The target is 2-amino-4-hydroxy-6-hydroxymethyldihydropteridine pyrophosphokinase from Nitrobacteraceae, an enzyme of folate biosynthesis. The site centres on its helix spanning H68 to K80, with neighbouring residues including L65, D66, K110 and E112.

Target sequence: MASVLIALGGNIGDVRDTFRRAISNICGMTQAALIARSSDYATAPVGGVPQDDYVNAVIEIETELDPHALLFTLHRIEQKFGRNRVAETRWGPRGLDLDMIAYDDVVIAKPELTLPHPRATERAFVLVPLAEIAPDREIAGMTVADWLKQVRTNDIRKLPGLN

The binder is an 83-residue, three-helix minibinder that begins without a reliably predicted pose.

Starting sequence: EEEEEEFSYFFFLLKGEYKYMTPEQVERVEEIARKLYEFMANGLLERSKDEMPPEEYEELEKEYSKLWEEFNKLLEEAEEKRR

Predicted complex (target, then binder):
Amino acid sequence: MASVLIALGGNIGDVRDTFRRAISNICGMTQAALIARSSDYATAPVGGVPQDDYVNAVIEIETELDPHALLFTLHRIEQKFGRNRVAETRWGPRGLDLDMIAYDDVVIAKPELTLPHPRATERAFVLVPLAEIAPDREIAGMTVADWLKQVRTNDIRKLPGLN
Amino acid sequence: EEEEEEFSYFFFLLKGEYKYMTPEQVERVEEIARKLYEFMANGLLERSKDEMPPEEYEELEKEYSKLWEEFNKLLEEAEEKRR
């Protein structure tokens, strides 16, 4: 069993419902136990592009799948929720993004998969939800809580629970 | 064909579904998985977005999406027979 941290993101449609369904699919298709699920967080869109806020969350799962089998499964789930890589811009509409942040302490440096994720420690929209569930987790030499001190978080707000 | 260690993690996911598939369906699923792995292993979609004309990138993305569509259809058909 491996501990895996996965980031979810999106800004099209009912994103929070999409996250709920995506997490169900992840656990069912990877035979994974859901260990932790952050709150959903909203980030204001870049100015000049009319669209809804980006919403982000992080989960921790336990799975027997190796990193590439899990990567394959995450891509499969993204396709089910209408990922369109051609229409994607950095700040444009997105149905569902799933990114592997870390797989235990495994280090991989391949074109298809780099672990730990090379930019997660620079992204407040990943670090804020991640710090909610795993502040003491070490990624790339520092804890999540310490990485969080190095980024601005004032444009990110915690959304209320759905119940 | 010798054992395909390089594809073992793809086939691990598929192992439980093969007995609900015809030999032809298994062959097609494995062919698609190899193609999808090649897209991922070469970083083709990530590398190509800024390195080629938009209409060529769009054709790659359509091929990738069609492969996933067929792959998922075959697995869903096997899942239905398992019930």
């Amino acid at each position: 069993m491996a501990s895996v941290l996965i980031a979810l993101g999106g800004n099209i449609g009912d994103v929070r419902d999409t996250f709920r369904r995506a997490i169900s699919n992840i656990c069912g298709m990877t035979q994974a136990a859901l260990i932790a699920r952050s709150s959903d967080y909203a980030t204001a869109p870049v100015g000049g592009v009319p669209q809804d806020d980006y919403v982000n969350a992080v989960i921790e799962i336990e799975t027997e799948l190796d990193p590439h089998a899990l990567l394959f499964t995450l891509h499969r789930i993204e396709q089910k929720f209408g990922r369109n890589r051609v229409a994607e811009t950095r700040w444009g509409p997105r149905g569902l993004d799933l990114d592997m942040i870390a797989y235990d302490d495994v280090v991989i440096a391949k074109p298809e998969l780099t672990l730990p994720h090379p930019r997660a420690t620079e992204r407040a929209f990943v670090l804020v939800p991640l710090a909610e569930i795993a502040p003491d987790r070490e990624i790339a030499g520092m804890t999540v809580a310490d990485w969080l001190k190095q980024v601005r978080t004032n444009d990110i707000r915690k959304l209320p629970g759905l119940n | 064909e010798e054992e395909e260690e390089e594809f073992s993690y793809f086939f691990f996911l598929l192992k439980g579904e093969y007995k609900y598939m015809t030999p032809e369906q298994v062959e097609r699923v494995e062919e698609i998985a190899r193609k999808l792995y090649e897209f991922m292993a070469n970083g083709l979609l990530e590398r190509s977005k800024d390195e080629m004309p938009p209409e060529e990138y769009e054709e790659l993305e359509k091929e990738y999406s069609k492969l996933w569509e067929e792959f998922n259809k075959l697995l869903e058909e096997a899942e239905e027979k398992r019930r």

All structures and effects here are computed, not measured by experiment. Each round mutates the reference, meaning the best binder so far.

## Round 1: E6N, F10I, Y37F

With E6N and F10I in helix 1 and Y37F in helix 2, predicted affinity is higher than the starting design's. A pose emerges in which binder I10 and F37 both pack against target F72, while N6 finds no steady partner. Nonpolar side chains plausibly suit this exposed ring, though no single mutation can be credited. This variant becomes the reference.

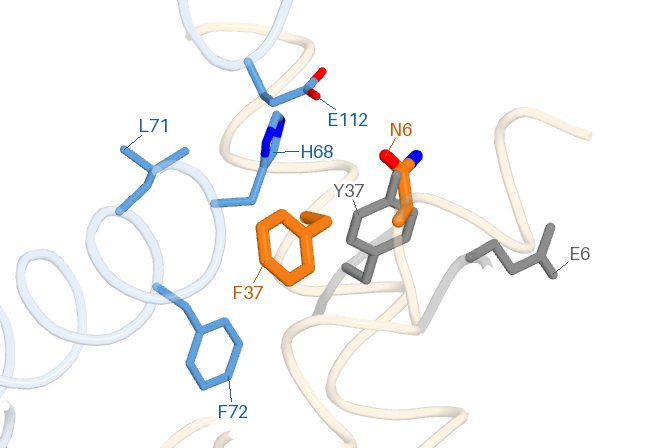
Y37F and E6N with target H68, L71, F72 and E112; old side chains are gray, new ones orange and target residues blue. Throughout, dashed lines are the polar contacts of just the one model drawn; only those that persist from model to model count as bonds in the text.

## Round 2: Y9N, E61F, F71L

Binding is modelled for Y9N in helix 1 with E61F and F71L in helix 3, and the result is near parity with the reference. Binder position 9 trades packing on target H68 and A69 for a hydrogen bond to D66. Position 61 loses its salt bridge to target R83, while L71 still meets target F72. The pose shifts, pairing binder E2 with target K110 but pulling binder L13 and F37 off F72. Gains and losses may cancel, and the reference stays.

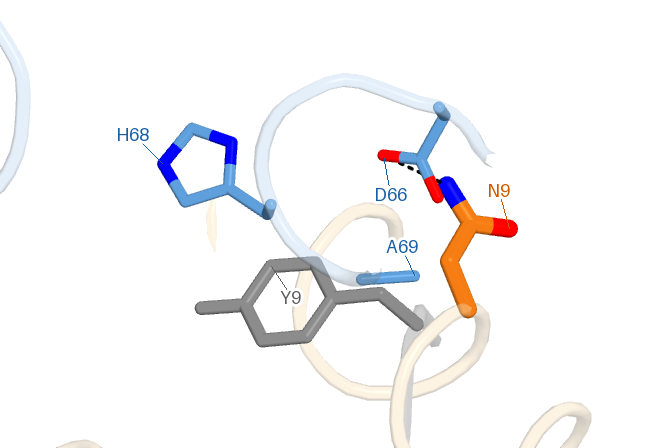
Y9N with target D66, H68 and A69.

## Round 3: Y9S, M40Y, E46Y

The Y9S, M40Y, E46Y variant, modelled with the target, appears to be a weaker binder. In helix 2, M40 lies across target L71, F72 and H75; tyrosine hydrogen-bonds to H75 and reaches E112 but leaves the two nonpolar residues. Binder S9 bonds to target D66, and loop residue Y46 meets target P118. With binder L13 and F37 also leaving F72 in a shifted pose, the new contacts probably cannot repay the lost hydrophobic packing.

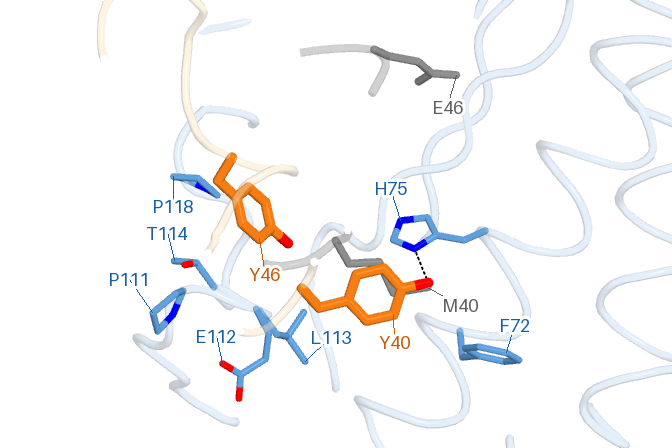
M40Y and E46Y with target F72, H75, P111 to T114 and P118.

## Round 4: F12V, W68F, F71I

For F12V in helix 1 with W68F and F71I in helix 3, predicted affinity is lower than the reference's. Binder F68 keeps the tryptophan's partners, target F72, H75, R76 and Q79, but V12 no longer reaches target L65 and I71 only grazes F72. The pose also moves. All three side chains shrink, so thinner packing is a likely cause.

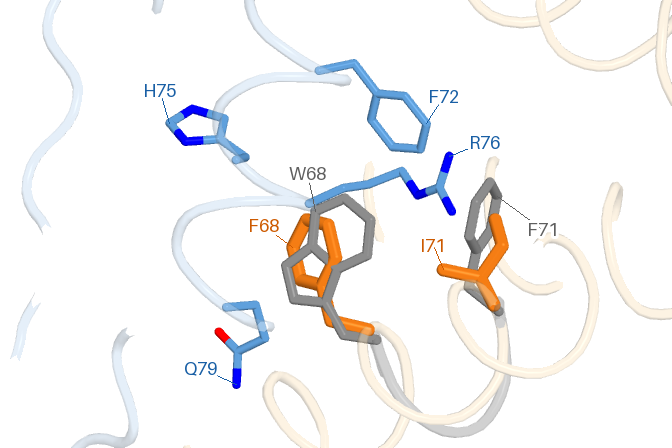
W68F and F71I with target F72, H75, R76 and Q79.

## Round 5: A41H, E58V, W68Q

Binding is computed for A41H in helix 2 with E58V and W68Q in helix 3, and the result is a large loss. No credible pose remains. In the reference, binder A41 packs against target P111 and E112, E58 against R90, and W68 along the site's helix. Losing the broad indole may matter, but the other mutations could contribute.

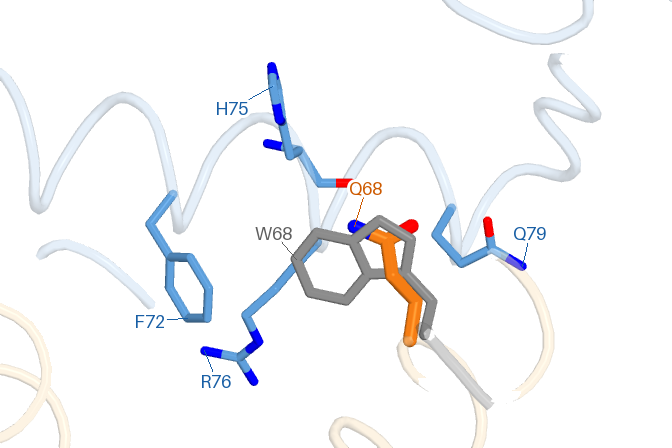
W68Q with target F72, H75, R76 and Q79.

## Round 6: A33L, E46Y, F71M

The A33L, E46Y, F71M variant is modelled as a weaker binder. In helix 2, L33 touches target F72 just as alanine does, and binder Y46 gains target E112 and P118. However, binder M71 and L36 both lose F72 as the pose shifts. Again, extra contact from the loop does not seem to offset poorer coverage of that ring.

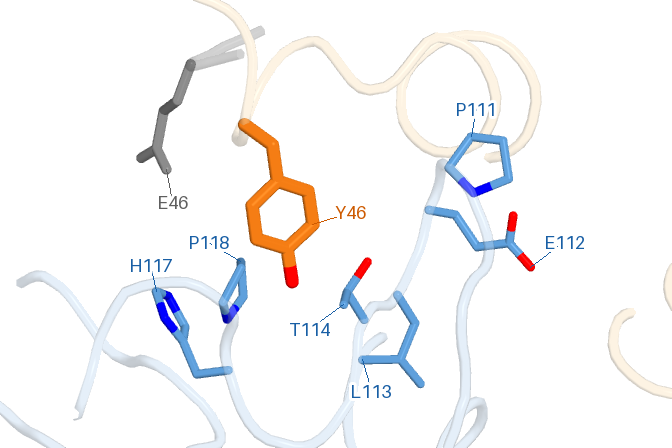
E46Y with target P111 to T114, H117 and P118, the old binder laid onto the new pose.

## Round 7: Y9N, G43A

Pairing Y9N with the loop mutation G43A leaves predicted affinity about the same. Binder N9 again exchanges target H68 and A69 for a hydrogen bond to D66, and A43 just brushes target P111. In the shifted pose, binder L13 and F37 leave target F72 while N6 and F37 meet H68. This looks like an even trade, and neither mutation is kept.

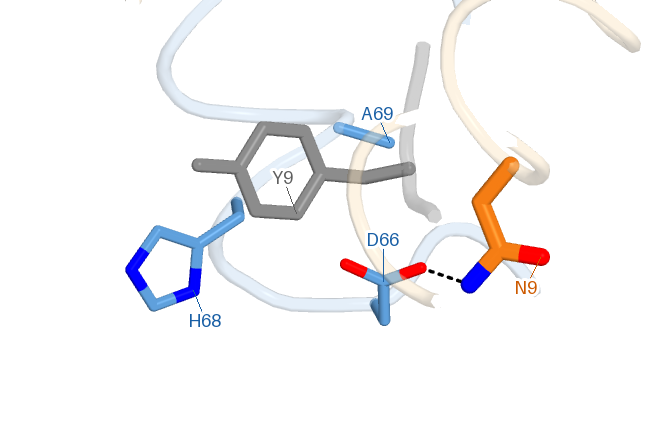
Y9N with target D66, H68 and A69.

## Round 8: A41I, L45I, N72I

Binding is modelled for A41I, L45I and N72I, and the result is a gain over the reference. Binder position 41 moves from target P111 and E112 to H68, while loop position 45 loses a faint contact with target R94. In helix 3, position 72 swaps a hydrogen bond to target R76 for packing on Q79.

The pose shifts so that binder E17 forms a salt bridge with R76, M40 adds target H68, and Y9 moves to target L65. The benefit may come from this reseating as much as from any one isoleucine. All three carry forward.

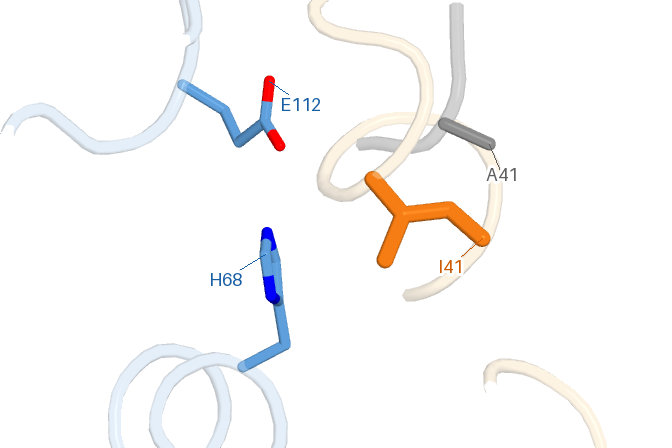
A41I with target H68 and E112, the old binder laid onto the new pose.

## Round 9: E69R

The E69R variant, modelled with the target, seems no different as a binder. This helix 3 charge reversal removes a salt bridge to target R83, and binder Y9 slips off target L65. The bridge appears dispensable, perhaps because exposed ion pairs gain little over contact with water. The reference keeps E69.

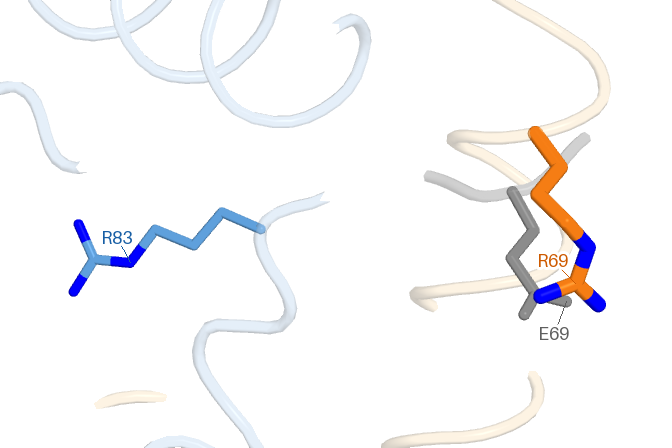
E69R with target R83.

## Round 10: Y9N, R47H

With Y9N and the loop mutation R47H, predicted affinity is higher than the reference's. Binder position 9 leaves target L65 to hydrogen-bond with D66, whose carboxylate suits an amide donor. H47 packs on target P111 and bonds to its backbone, where arginine makes only glancing contact.

Binder E2 also pairs with target K110, N6 meets H68 and I10 adds A69, although F37 leaves F72. Since earlier Y9N variants only draw level, H47 or the reseated pose may make the difference. Both mutations are kept.

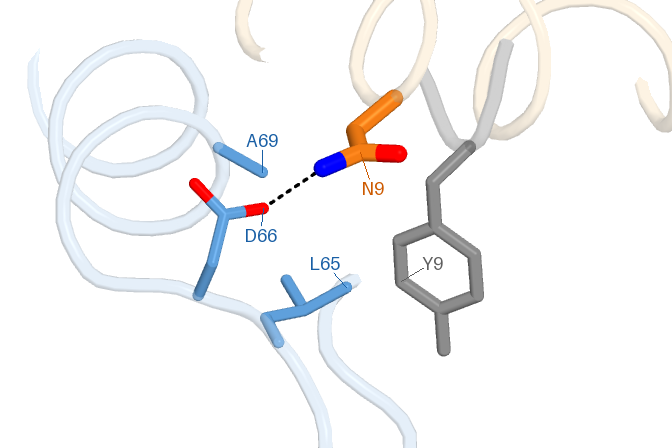
Y9N with target L65, D66 and A69.

## Round 11: K62R, L75V, E76K

Binding is computed for K62R, L75V and E76K, all in helix 3, and the result is a large loss, with no dependable pose. In the reference, binder K62 has no steady partner, while L75 and E76 only skim target R76 and K80, respectively. Such light contacts explain little, though a lysine facing these basic residues could be repelled, and valine is a poorer helix former than leucine.

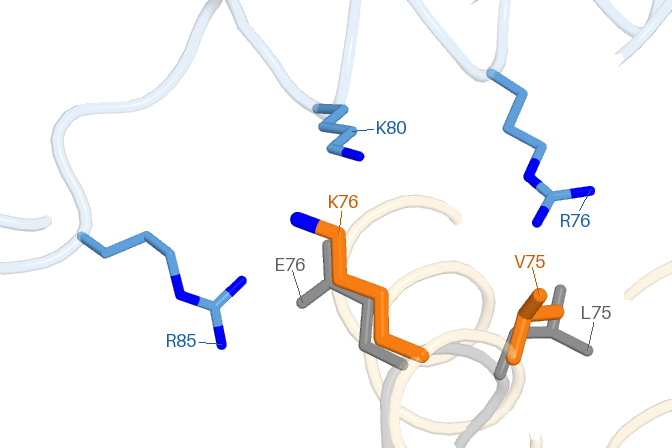
E76K and L75V with target R76, K80 and R85, the variant laid onto the earlier pose.

## Round 12: W68Q

The W68Q variant is modelled as a weaker binder. Tryptophan spans target F72, H75, R76 and Q79, whereas glutamine retains only Q79. The pose shifts and binder F71 and L75 settle against R76, without making up the loss. This single mutation suggests that the position benefits from a broad aromatic face.

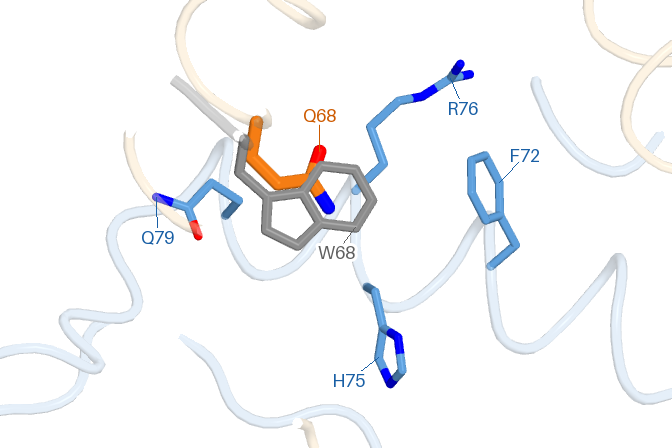
W68Q with target F72, H75, R76 and Q79.

## Round 13: F7L

For F7L in helix 1, predicted affinity is higher than the reference's. Neither side chain touches the target steadily, so the contacts do not explain the gain. Leucine might favor the helix or the binder's own packing. The variant becomes the reference.

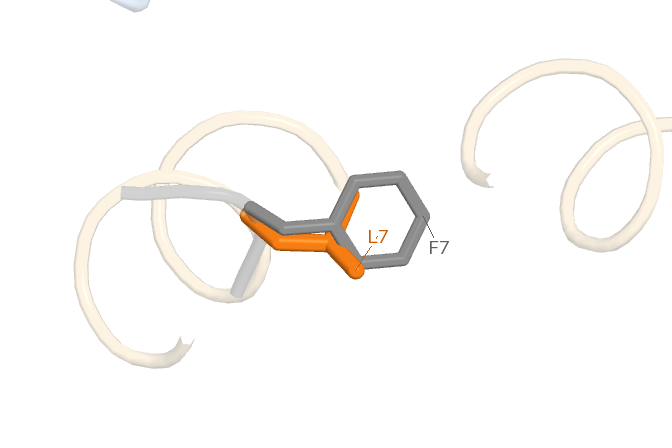
F7L, with no target residue near enough to draw.

## Round 14: E17N

Binding is modelled for E17N in helix 1, and the result is a large loss. The binder no longer docks convincingly. E17 forms a salt bridge with target R76, which the shorter, neutral asparagine cannot replace. Unlike the bridge to R83, this one appears to anchor the current pose, although asparagine may also weaken the helix.

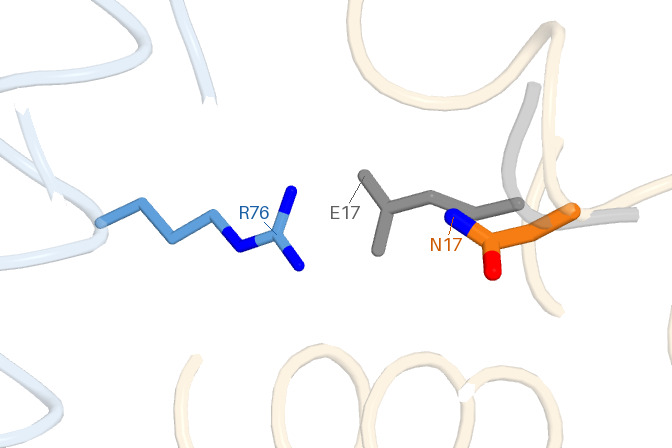
E17N with target R76, the variant laid onto the earlier pose.

## Round 15: L13V, S65N, F71L

The L13V, S65N, F71L variant, modelled with the target, appears to be a weaker binder. The mutated positions keep their partners: V13 in helix 1 packs on target L65, while in helix 3 N65 grazes target Q79 and L71 meets F72. Binder L75 gains target R76, but M40 loses H68. Smaller side chains may loosen the fit, though the contacts identify no clear cause.

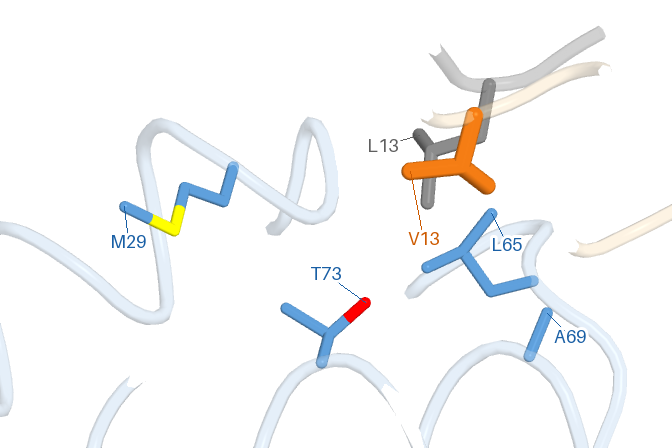
L13V with target M29, L65, A69 and T73.

## Round 16: G43A, F71L

With G43A and F71L, predicted affinity is about the same as the reference's. Binder A43 adds packing on target P111, L71 keeps target F72, and binder L75 gains target R76. Leucine thus seems tolerable at position 71, which points toward L13V or S65N for the previous loss. Neither mutation is adopted.

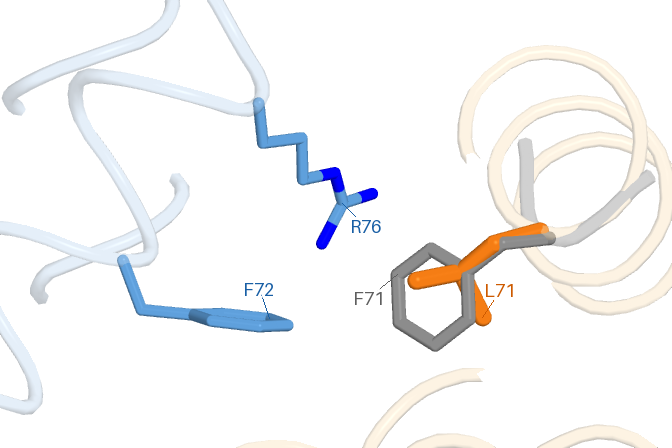
F71L with target F72 and R76.

## What the target favors

The best design comes from round 13 and carries E6N, F7L, Y9N, F10I, Y37F, A41I, L45I, R47H and N72I. It has a confidently modelled interface and is predicted to bind far better than the start.

Final sequence: EEEEENLSNIFFLLKGEYKYMTPEQVERVEEIARKLFEFMINGLIEHSKDEMPPEEYEELEKEYSKLWEEFIKLLEEAEEKRR

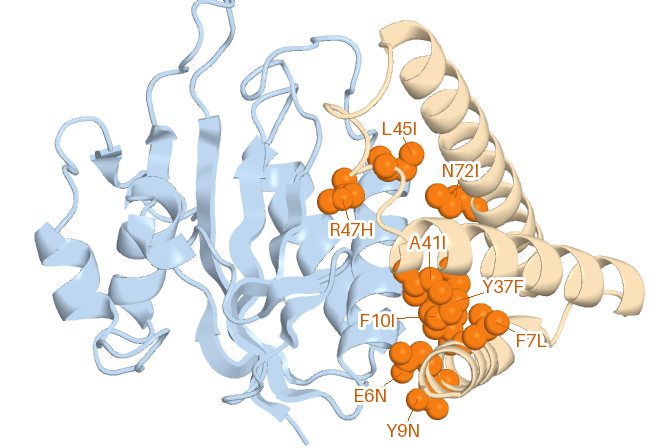
The final complex, with the target pale blue, the binder pale orange and side chains that differ from the start as orange spheres.

The predictions favor surrounding target F72 with nonpolar side chains from all three helices: binder I10, L36, M40, W68 and F71. Position 68 wants a broad aromatic that also covers target H75, R76 and Q79. Flexible M40 spans target H68, L71, F72 and H75, and position 71 appears to accept phenylalanine or leucine. At the margins, binder L13 packs on target L65, N6 on H68, and I72 on Q79 and K80.

Polar partners complete the modelled site. The best supported is an acidic residue at binder position 17 facing target R76, joined by E2 opposite target K110 and a hydrogen-bond donor, N9, at target D66.

The predictions argue against neutralizing E17 or replacing W68 with a smaller polar residue. More tentatively, they disfavor a positive charge near target K80 and gaining loop contacts at the expense of packing around F72.